# Editing a minibinder against a bacterial GFA family protein

The target is a bacterial protein of the GFA family, possibly one domain of a longer chain.

Target sequence: MDNACSQDVILTGGCQCGAVRYALTMAPQNVHYCHCRMCQKAVGNVFASLAPVKKAALRWVKGKPGIYESSNVAQRGFCPACGTPLTFAYKASEWISVTLGSLDDPSAVRPERHYGVESQVPWLAIDDDLPRSRTDESQSPYLRGLVIHQHPDRSDA

The binding site combines strands, loops and a helix, with aromatic side chains among polar and charged ones. The binder has 76 residues and meets it mainly through its second and third helices.

Starting binder: SREQRELLAMLERDLRSVIERLKKKDNIYMLEQEADTAENRHKANFAPGDPAGAEVRRLIAEAYALLAEGFEEMKQ

The two are predicted to dock like this:
Amino acid sequence: MDNACSQDVILTGGCQCGAVRYALTMAPQNVHYCHCRMCQKAVGNVFASLAPVKKAALRWVKGKPGIYESSNVAQRGFCPACGTPLTFAYKASEWISVTLGSLDDPSAVRPERHYGVESQVPWLAIDDDLPRSRTDESQSPYLRGLVIHQHPDRSDA
Amino acid sequence: SREQRELLAMLERDLRSVIERLKKKDNIYMLEQEADTAENRHKANFAPGDPAGAEVRRLIAEAYALLAEGFEEMKQ
Repeated sequence: MDNACSQDVILTGGCQCGAVRYALTMAPQNVHYCHCRMCQKAVGNVFASLAPVKKAALRWVKGKPGIYESSNVAQRGFCPACGTPLTFAYKASEWISVTLGSLDDPSAVRPERHYGVESQVPWLAIDDDLPRSRTDESQSPYLRGLVIHQHPDRSDA
Repeated sequence: SREQRELLAMLERDLRSVIERLKKKDNIYMLEQEADTAENRHKANFAPGDPAGAEVRRLIAEAYALLAEGFEEMKQ
């Protein structure tokens, strides 16, 4: 019935249409840009901006996201009604990220670093001194058997 | 050289940040990517025995030890 004495809400957000809403009960840690091809496809932009919190600190206060299994180790949440990309998480991790654009106040957080810079589009310039990391999950000894569910960069028609 | 000293300072800063966040149990998947990037940059610029890279090599070893511990804990 009453779901919610949400005593330590720090930030709120949701999809464009308002059908899916969340509250965060901790400040995001390691807010970042991701330039990898998976993120580019998932959000339909040339990079993603993400704000990680503990899974226990994210509450769905209205509706529930749809889930896309983007790999055998990761899930992406979205609004089934309007399509807004909302979350990314490794299934085994205690962490989940919300998209910065889904926050009610995106200026309340600030990216601290870049991931996936090997796939940054050449014409994009983000002029900062933040640390930059490449992403290559295919070689991780911790992700053996990785299966990615992403269409290749070509036409099959 | 000046470029080498600047790279070593950056790698030390980045690796100390990785180690601190691993000890705080931050997102281990992202921290693996950061450690791998630092190791690859170090290997591309310094021979394994180069005394100038000794502290960076120590930090790399510490980061991977903590990564191994963290992934083992996730197996439960």

All structures and binding outcomes here come from computation, not measurement. Each step edits the parent, meaning the best design so far, which is replaced only by a better predicted binder. Residues belong to the binder unless marked as the target's.

## 1. What does Asp26Gln/Tyr29Phe/Met30Gln/Gln33Glu do?

The variant is predicted to bind much worse, and no reliable pose emerges. In the parent, loop residue Asp26 grazes target Trp95. On helix 2, Tyr29 packs against target Tyr90, Ser93 and Leu143, Met30 against target Tyr115, and Gln33 against target Thr135. With all four changed, none can be singled out.

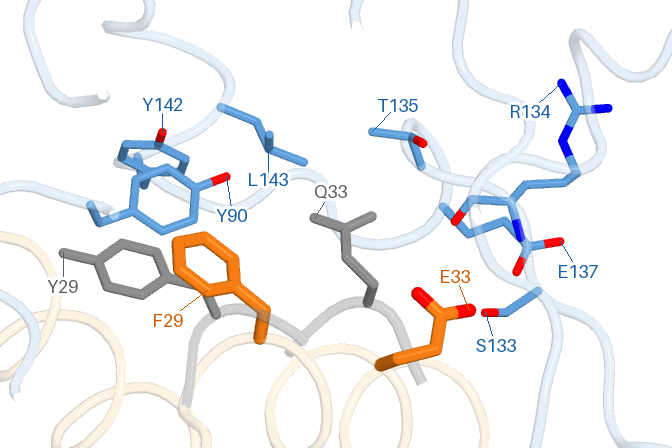
Tyr29Phe/Gln33Glu near target Tyr90, Thr135 and Leu143, with old side chains gray, new ones orange and target residues blue. Throughout, dashed lines are the polar contacts of just the one model drawn; the description keeps to bonds found in a majority of the models.

## 2. How does Arg21Val fare?

It is expected to hurt badly, leaving the binder's placement uncertain. Arg21, on helix 1, lies near target Arg113, so removing its positive charge might have relieved repulsion. The contacts do not explain the loss, though valine's branched side chain suits helices poorly.

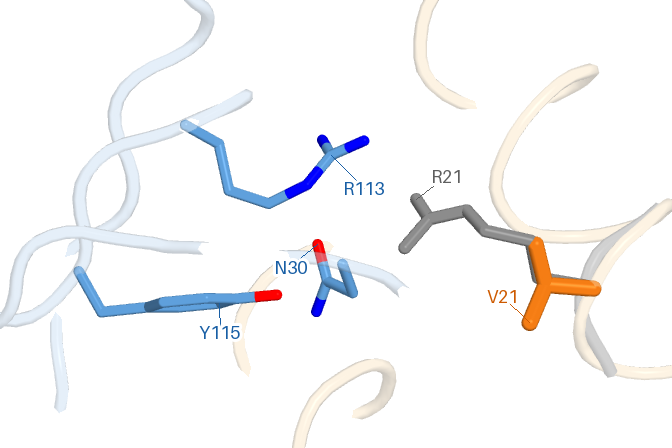
Arg21Val, overlaid on the parent's pose, near target Asn30, Arg113 and Tyr115.

## 3. What follows from Lys25Gly?

This edit is expected to help, and the variant becomes the parent. Lys25, in the loop before helix 2, only brushes target Glu94 and Trp95, whereas Gly25 makes a backbone hydrogen bond to that tryptophan. Glycine's flexibility probably lets the loop adopt the necessary shape.

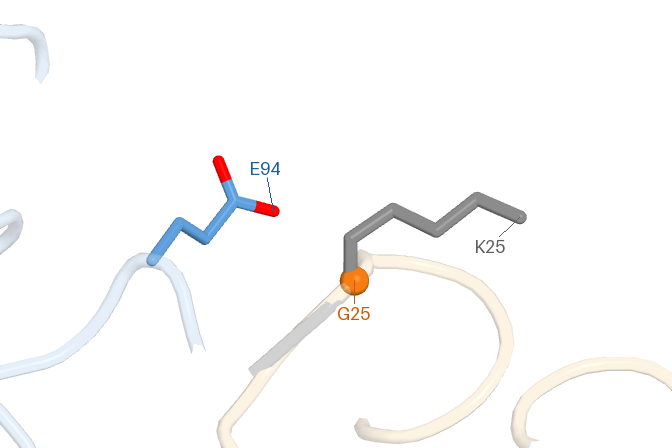
Lys25Gly beside target Glu94.

## 4. What about Arg41Asp?

It gives a much poorer predicted binder with no dependable pose. Arg41, on helix 2, makes only glancing contact with target Arg132. An acid might seem a natural partner for that arginine, and so slight a contact does not account for the result.

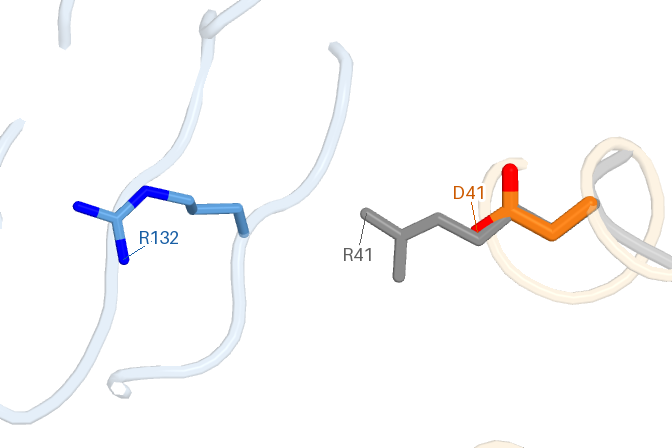
Arg41Asp, overlaid on the parent's pose, near target Arg132.

## 5. How does Arg21Ile compare with the parent?

Predicted binding is much worse, and the pose is unresolved. As with valine, removing the like charge near target Arg113 brings no benefit. Arginine may support helix 1 or its polar surroundings in a way these branched hydrophobic residues cannot.

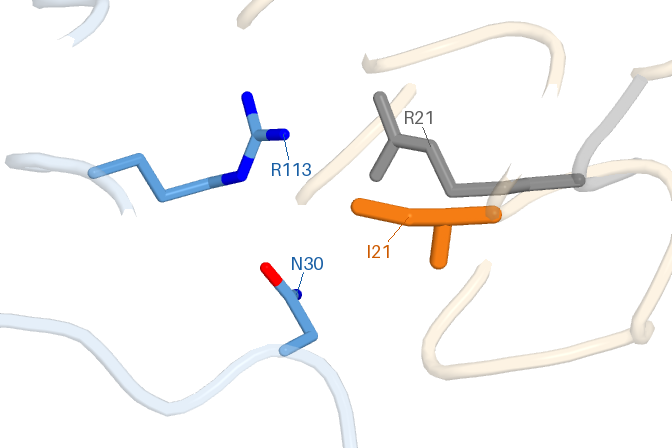
Arg21Ile near target Asn30 and Arg113.

## 6. What does Phe71Met change?

It is expected to hurt severely, with no convincing complex. Phe71, on helix 3, packs against target Tyr142. Methionine is also hydrophobic, but its flexible chain may support the tyrosine less well than a flat, rigid ring.

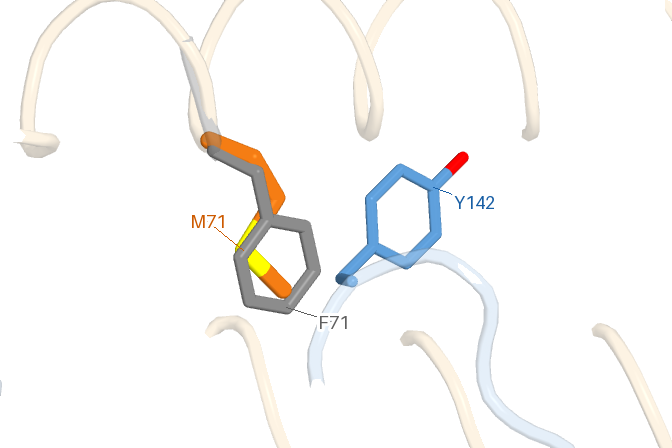
Phe71Met, overlaid on the parent's pose, beside target Tyr142.

## 7. Where does Met30Gln/Thr37Leu/Leu67Phe/Met74Tyr lead?

The result is a far poorer predicted binder that cannot be placed reliably. In the parent, Met30 rests on target His32 and Tyr115, while Thr37 packs on target Ser133 and hydrogen-bonds to the backbone of target Arg134. Leucine has no hydroxyl for such a bond. On helix 3, Leu67 and Met74 meet target Tyr142 and Ala92, respectively, and bulky rings might crowd them. Any of these changes could contribute.

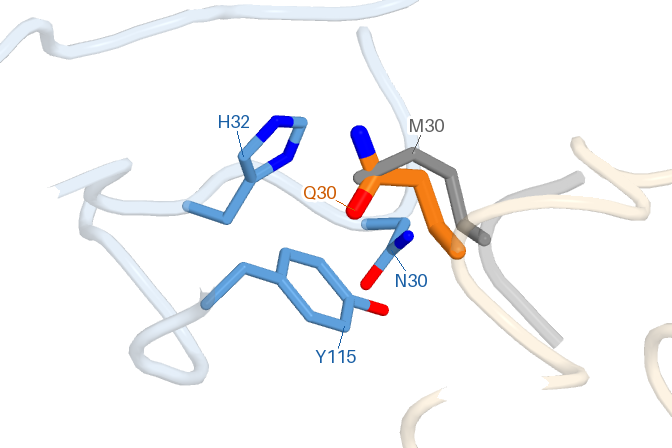
Met30Gln near target Asn30, His32 and Tyr115.

## 8. What is the effect of Glu34Asp?

The variant is predicted to bind worse. Glu34, on helix 2, forms a salt bridge with target Arg113 and a hydrogen bond with target Tyr115, packing against both. Aspartate keeps these bonds and adds a hydrogen bond to target Ser133, while Ala68's backbone gains one to target Tyr142. However, the shorter side chain loses its packing on the arginine, suggesting that reach matters alongside charge.

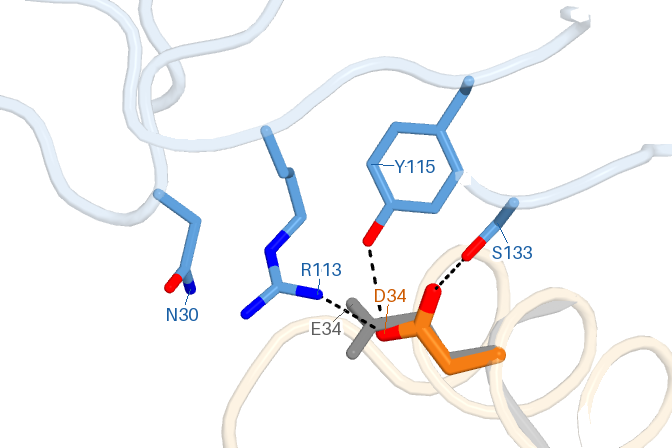
Glu34Asp among target Arg113, Tyr115 and Ser133.

## 9. How does Met30Ile/Leu67Ala/Phe71Leu fare?

These edits are expected to hurt greatly, and no clear pose remains. Leu67 and Phe71 both pack on target Tyr142, so shrinking them may leave its ring poorly covered. Isoleucine also reshapes the side chain facing target His32 and Tyr115, so the cause is not isolated.

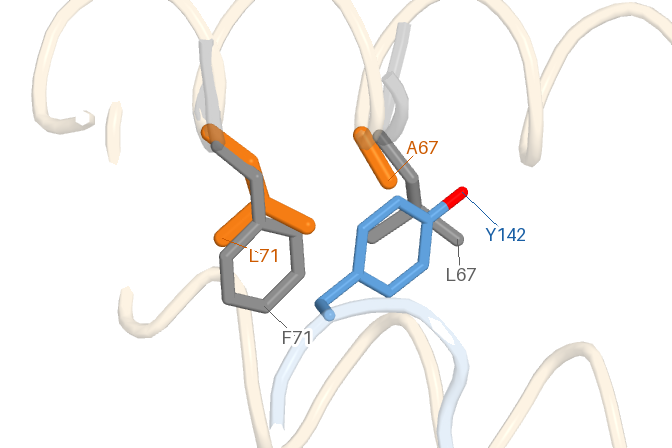
Phe71Leu/Leu67Ala, overlaid on the parent's pose, beside target Tyr142.

## 10. What comes of Tyr29Leu/Glu32Met/Glu34Val?

The design is predicted to bind far worse, without a trustworthy pose. It gives up the ring facing target Tyr90 and two acids on helix 2. Glu32 hydrogen-bonds to target Ser140 and packs on target Tyr142, while Glu34 bonds to target Arg113 and Tyr115. Hydrophobic replacements cannot reproduce those polar interactions, a plausible part of the loss.

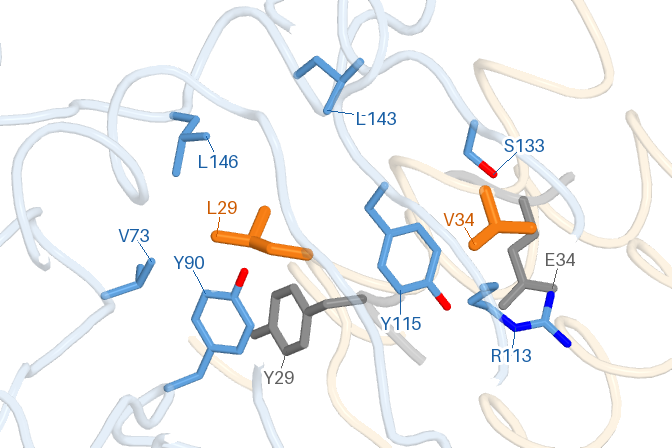
Tyr29Leu/Glu34Val near target Tyr90, Arg113, Tyr115 and Leu143.

## 11. What does Arg21Tyr/Asp26Phe/Glu34Val/Phe71Val do?

It makes a much poorer predicted binder of uncertain placement. The valines remove the acid paired with target Arg113 and the ring against target Tyr142. New aromatics replace Arg21 and Asp26, the latter only skimming target Gln29 and Trp95. The separate effects cannot be untangled.

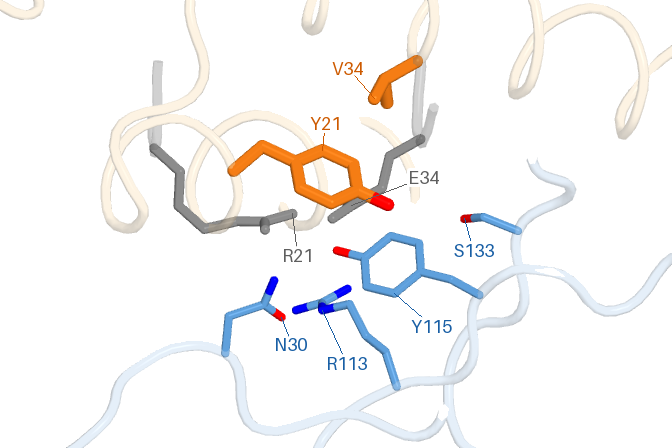
Arg21Tyr/Glu34Val, overlaid on the parent's pose, near target Arg113 and Tyr115.

## 12. And Met10Lys/Tyr29Phe/Phe71Met?

This combination is expected to hurt. Position 10, on helix 1, has no lasting target contact before or after. Phe29 keeps the tyrosine's partners, target Tyr90, Ser93 and Leu143, and Met71 still packs on target Tyr142. Step 6 makes Phe71Met a suspect, but the contacts do not show why the loss is milder here.

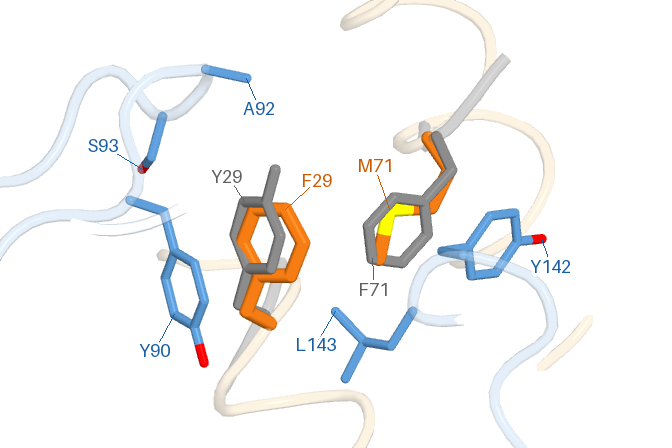
Tyr29Phe/Phe71Met near target Tyr90, Ser93, Tyr142 and Leu143.

## 13. What happens with Asp26Gln alone?

Predicted binding is far worse, and the model finds no firm pose. Asp26 touches target Gln29 and Trp95 only lightly, which explains little. The longer glutamine may suit this loop's shape less well.

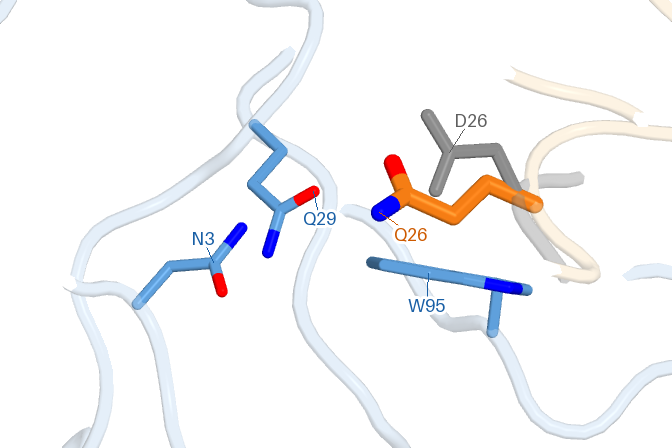
Asp26Gln, overlaid on the parent's pose, near target Gln29 and Trp95.

## 14. How does Arg21Asn/Tyr29Leu/Tyr64Phe/Phe71Ile turn out?

The set is expected to hurt badly and yields no reliable complex. It removes the rings packed against target Tyr90 and Tyr142, along with Arg21's charge. Tyr64, on helix 3 at the fringe of target Tyr142, loses its hydroxyl. Lost aromatic packing is one possible cause among several.

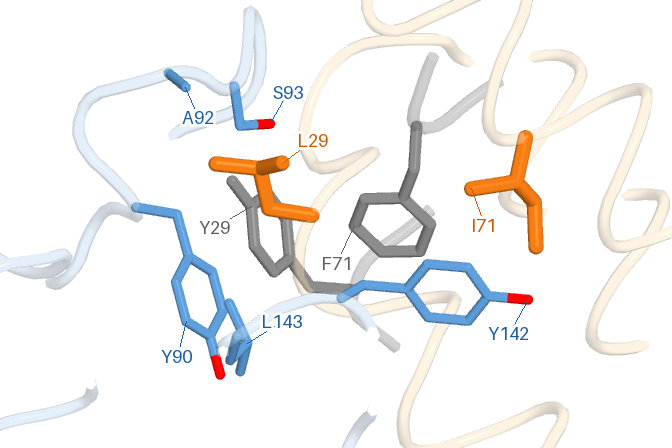
Tyr29Leu/Phe71Ile, overlaid on the parent's pose, near target Tyr90 and Tyr142.

## 15. What follows from Asn27Asp/Tyr29Phe/Met74Ile?

The variant is a better predicted binder and becomes the parent. In the loop, Asp27 keeps asparagine's packing on target Trp95 and adds a hydrogen bond to target Ser93, whose hydroxyl suits a carboxylate. Phe29 retains target Tyr90 and Ser93 but exchanges target Leu143 for Ala92 and Tyr142. Position 74 shifts from target Ala92 to Tyr142, possibly giving that ring better hydrophobic cover.

Glu32 also rearranges, leaving target Tyr142 and trading its earlier bond to target Ser140 for bonds to that residue's backbone and to target Ser138. No single edit can take the credit.

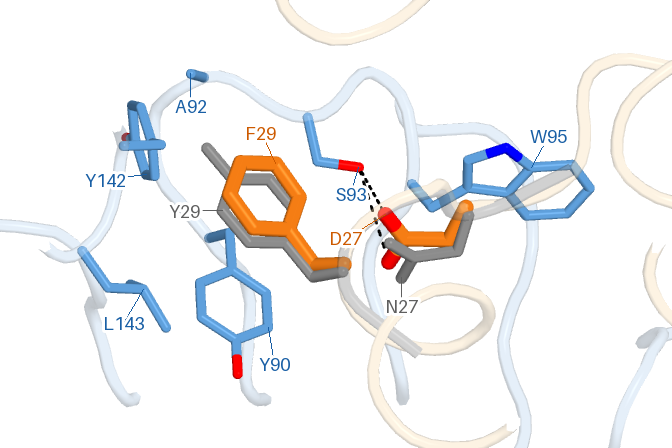
Tyr29Phe/Asn27Asp near target Tyr90, Ser93, Trp95 and Tyr142.

## 16. What does Asp14Glu/Glu34Lys/Arg41Val/Phe71Trp bring?

It is predicted to bind much worse, with its pose undetermined. Lys34 replaces the salt-bridge partner of target Arg113 with a like charge. Valine cannot make Arg41's hydrogen bond, now to the backbone of target Arg132, and tryptophan may crowd target Tyr142. Asp14, on helix 1, merely grazes target Pro131. The charge reversal is a likely contributor, though untested alone.

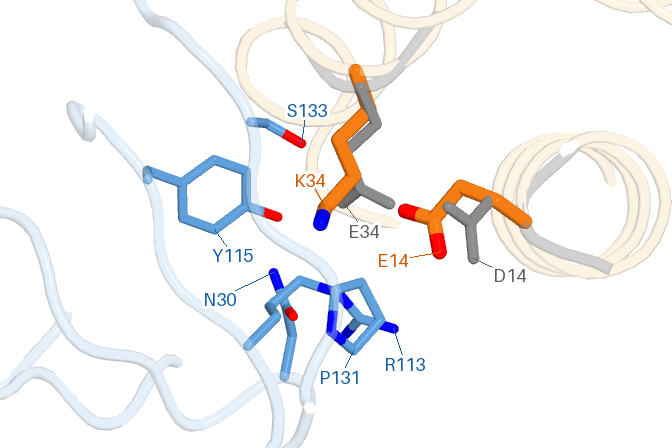
Glu34Lys/Asp14Glu, overlaid on the parent's pose, near target Arg113, Tyr115 and Pro131.

## 17. How does Arg41Asp fare in this parent?

It is again expected to hurt severely, leaving no dependable pose. Aspartate cannot donate arginine's hydrogen bond to the backbone of target Arg132. That is at most a partial explanation, since step 4 showed a large loss without this bond at stake.

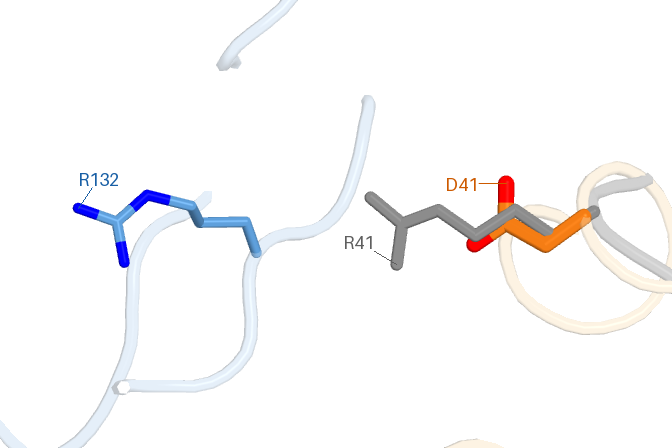
Arg41Asp, overlaid on the parent's pose, beside target Arg132.

## 18. What does Met10Lys/Asp26Gly/Met30His/Arg41Asp do?

Together these edits are expected to help, and they are kept. Asp41 forms a salt bridge with target Arg134 in place of the bond to target Arg132. Thr37 gains packing and a backbone hydrogen bond with target Arg134, while Gln33 loses a hydrogen bond to target Tyr90. His30 keeps methionine's packing on target Tyr115 but not on target His32. Gly26 still just brushes target Trp95, and Lys10 makes no steady contact.

Arg41Asp alone is strongly unfavorable in this same parent, so its effect depends on the accompanying edits. A more flexible loop or the new histidine might let helix 2 settle differently, but neither is tested alone.

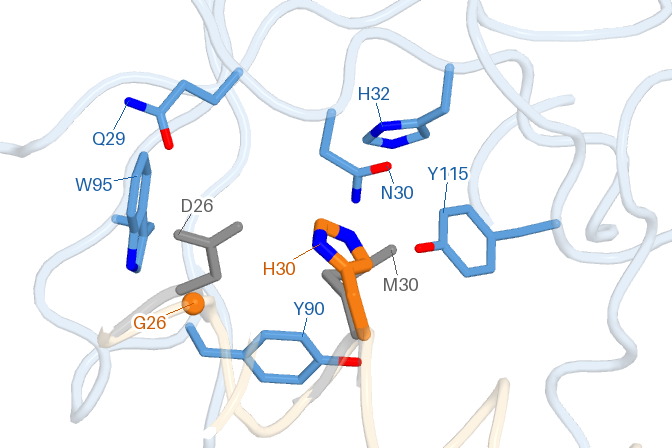
Met30His/Asp26Gly near target His32, Trp95 and Tyr115.

## What the target wants from a binder

The best design carries Met10Lys/Lys25Gly/Asp26Gly/Asn27Asp/Tyr29Phe/Met30His/Arg41Asp/Met74Ile. It is predicted to bind far better than the start, with a confidently modelled interface.

Final binder: SREQRELLAKLERDLRSVIERLKKGGDIFHLEQEADTAENDHKANFAPGDPAGAEVRRLIAEAYALLAEGFEEIKQ

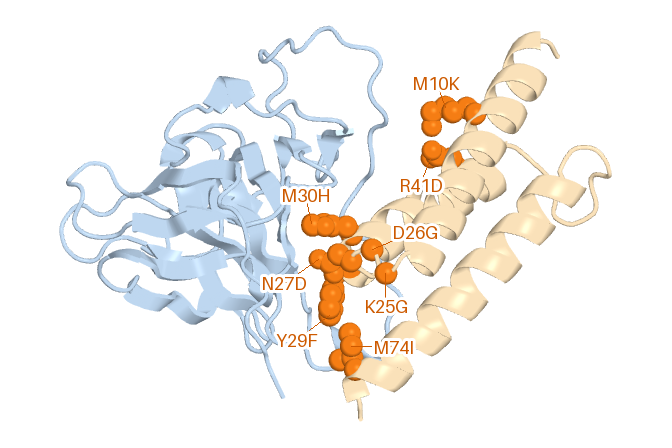
The final complex, with the target pale blue, the binder pale orange and side chains that differ from the start as orange spheres.

The predictions favor a hydrophobic cluster of Phe29, Phe71 and Ile74 around target Tyr142, with Phe29 also meeting target Tyr90. In the loop, they favor Gly25 for its backbone bond to target Trp95. Asp27, bonded to target Ser93, has support only as part of a group.

Along helix 2, they favor polar side chains, especially full-length Glu34 against target Arg113 and Tyr115, with His30 packing alongside. Glu32 bonds to target Ser138 and Ser140, Thr37 to target Arg134, and Asn40 to target Glu137. Asp41 suits target Arg134 only in combination with other edits.

The predictions discourage shortening Glu34, glutamine at 26, methionine at 71 and branched hydrophobic residues at 21. Every variant that removes the acid at 34, the ring at 29 or the phenylalanine at 71 is a poorer predicted binder, although most carry other edits too.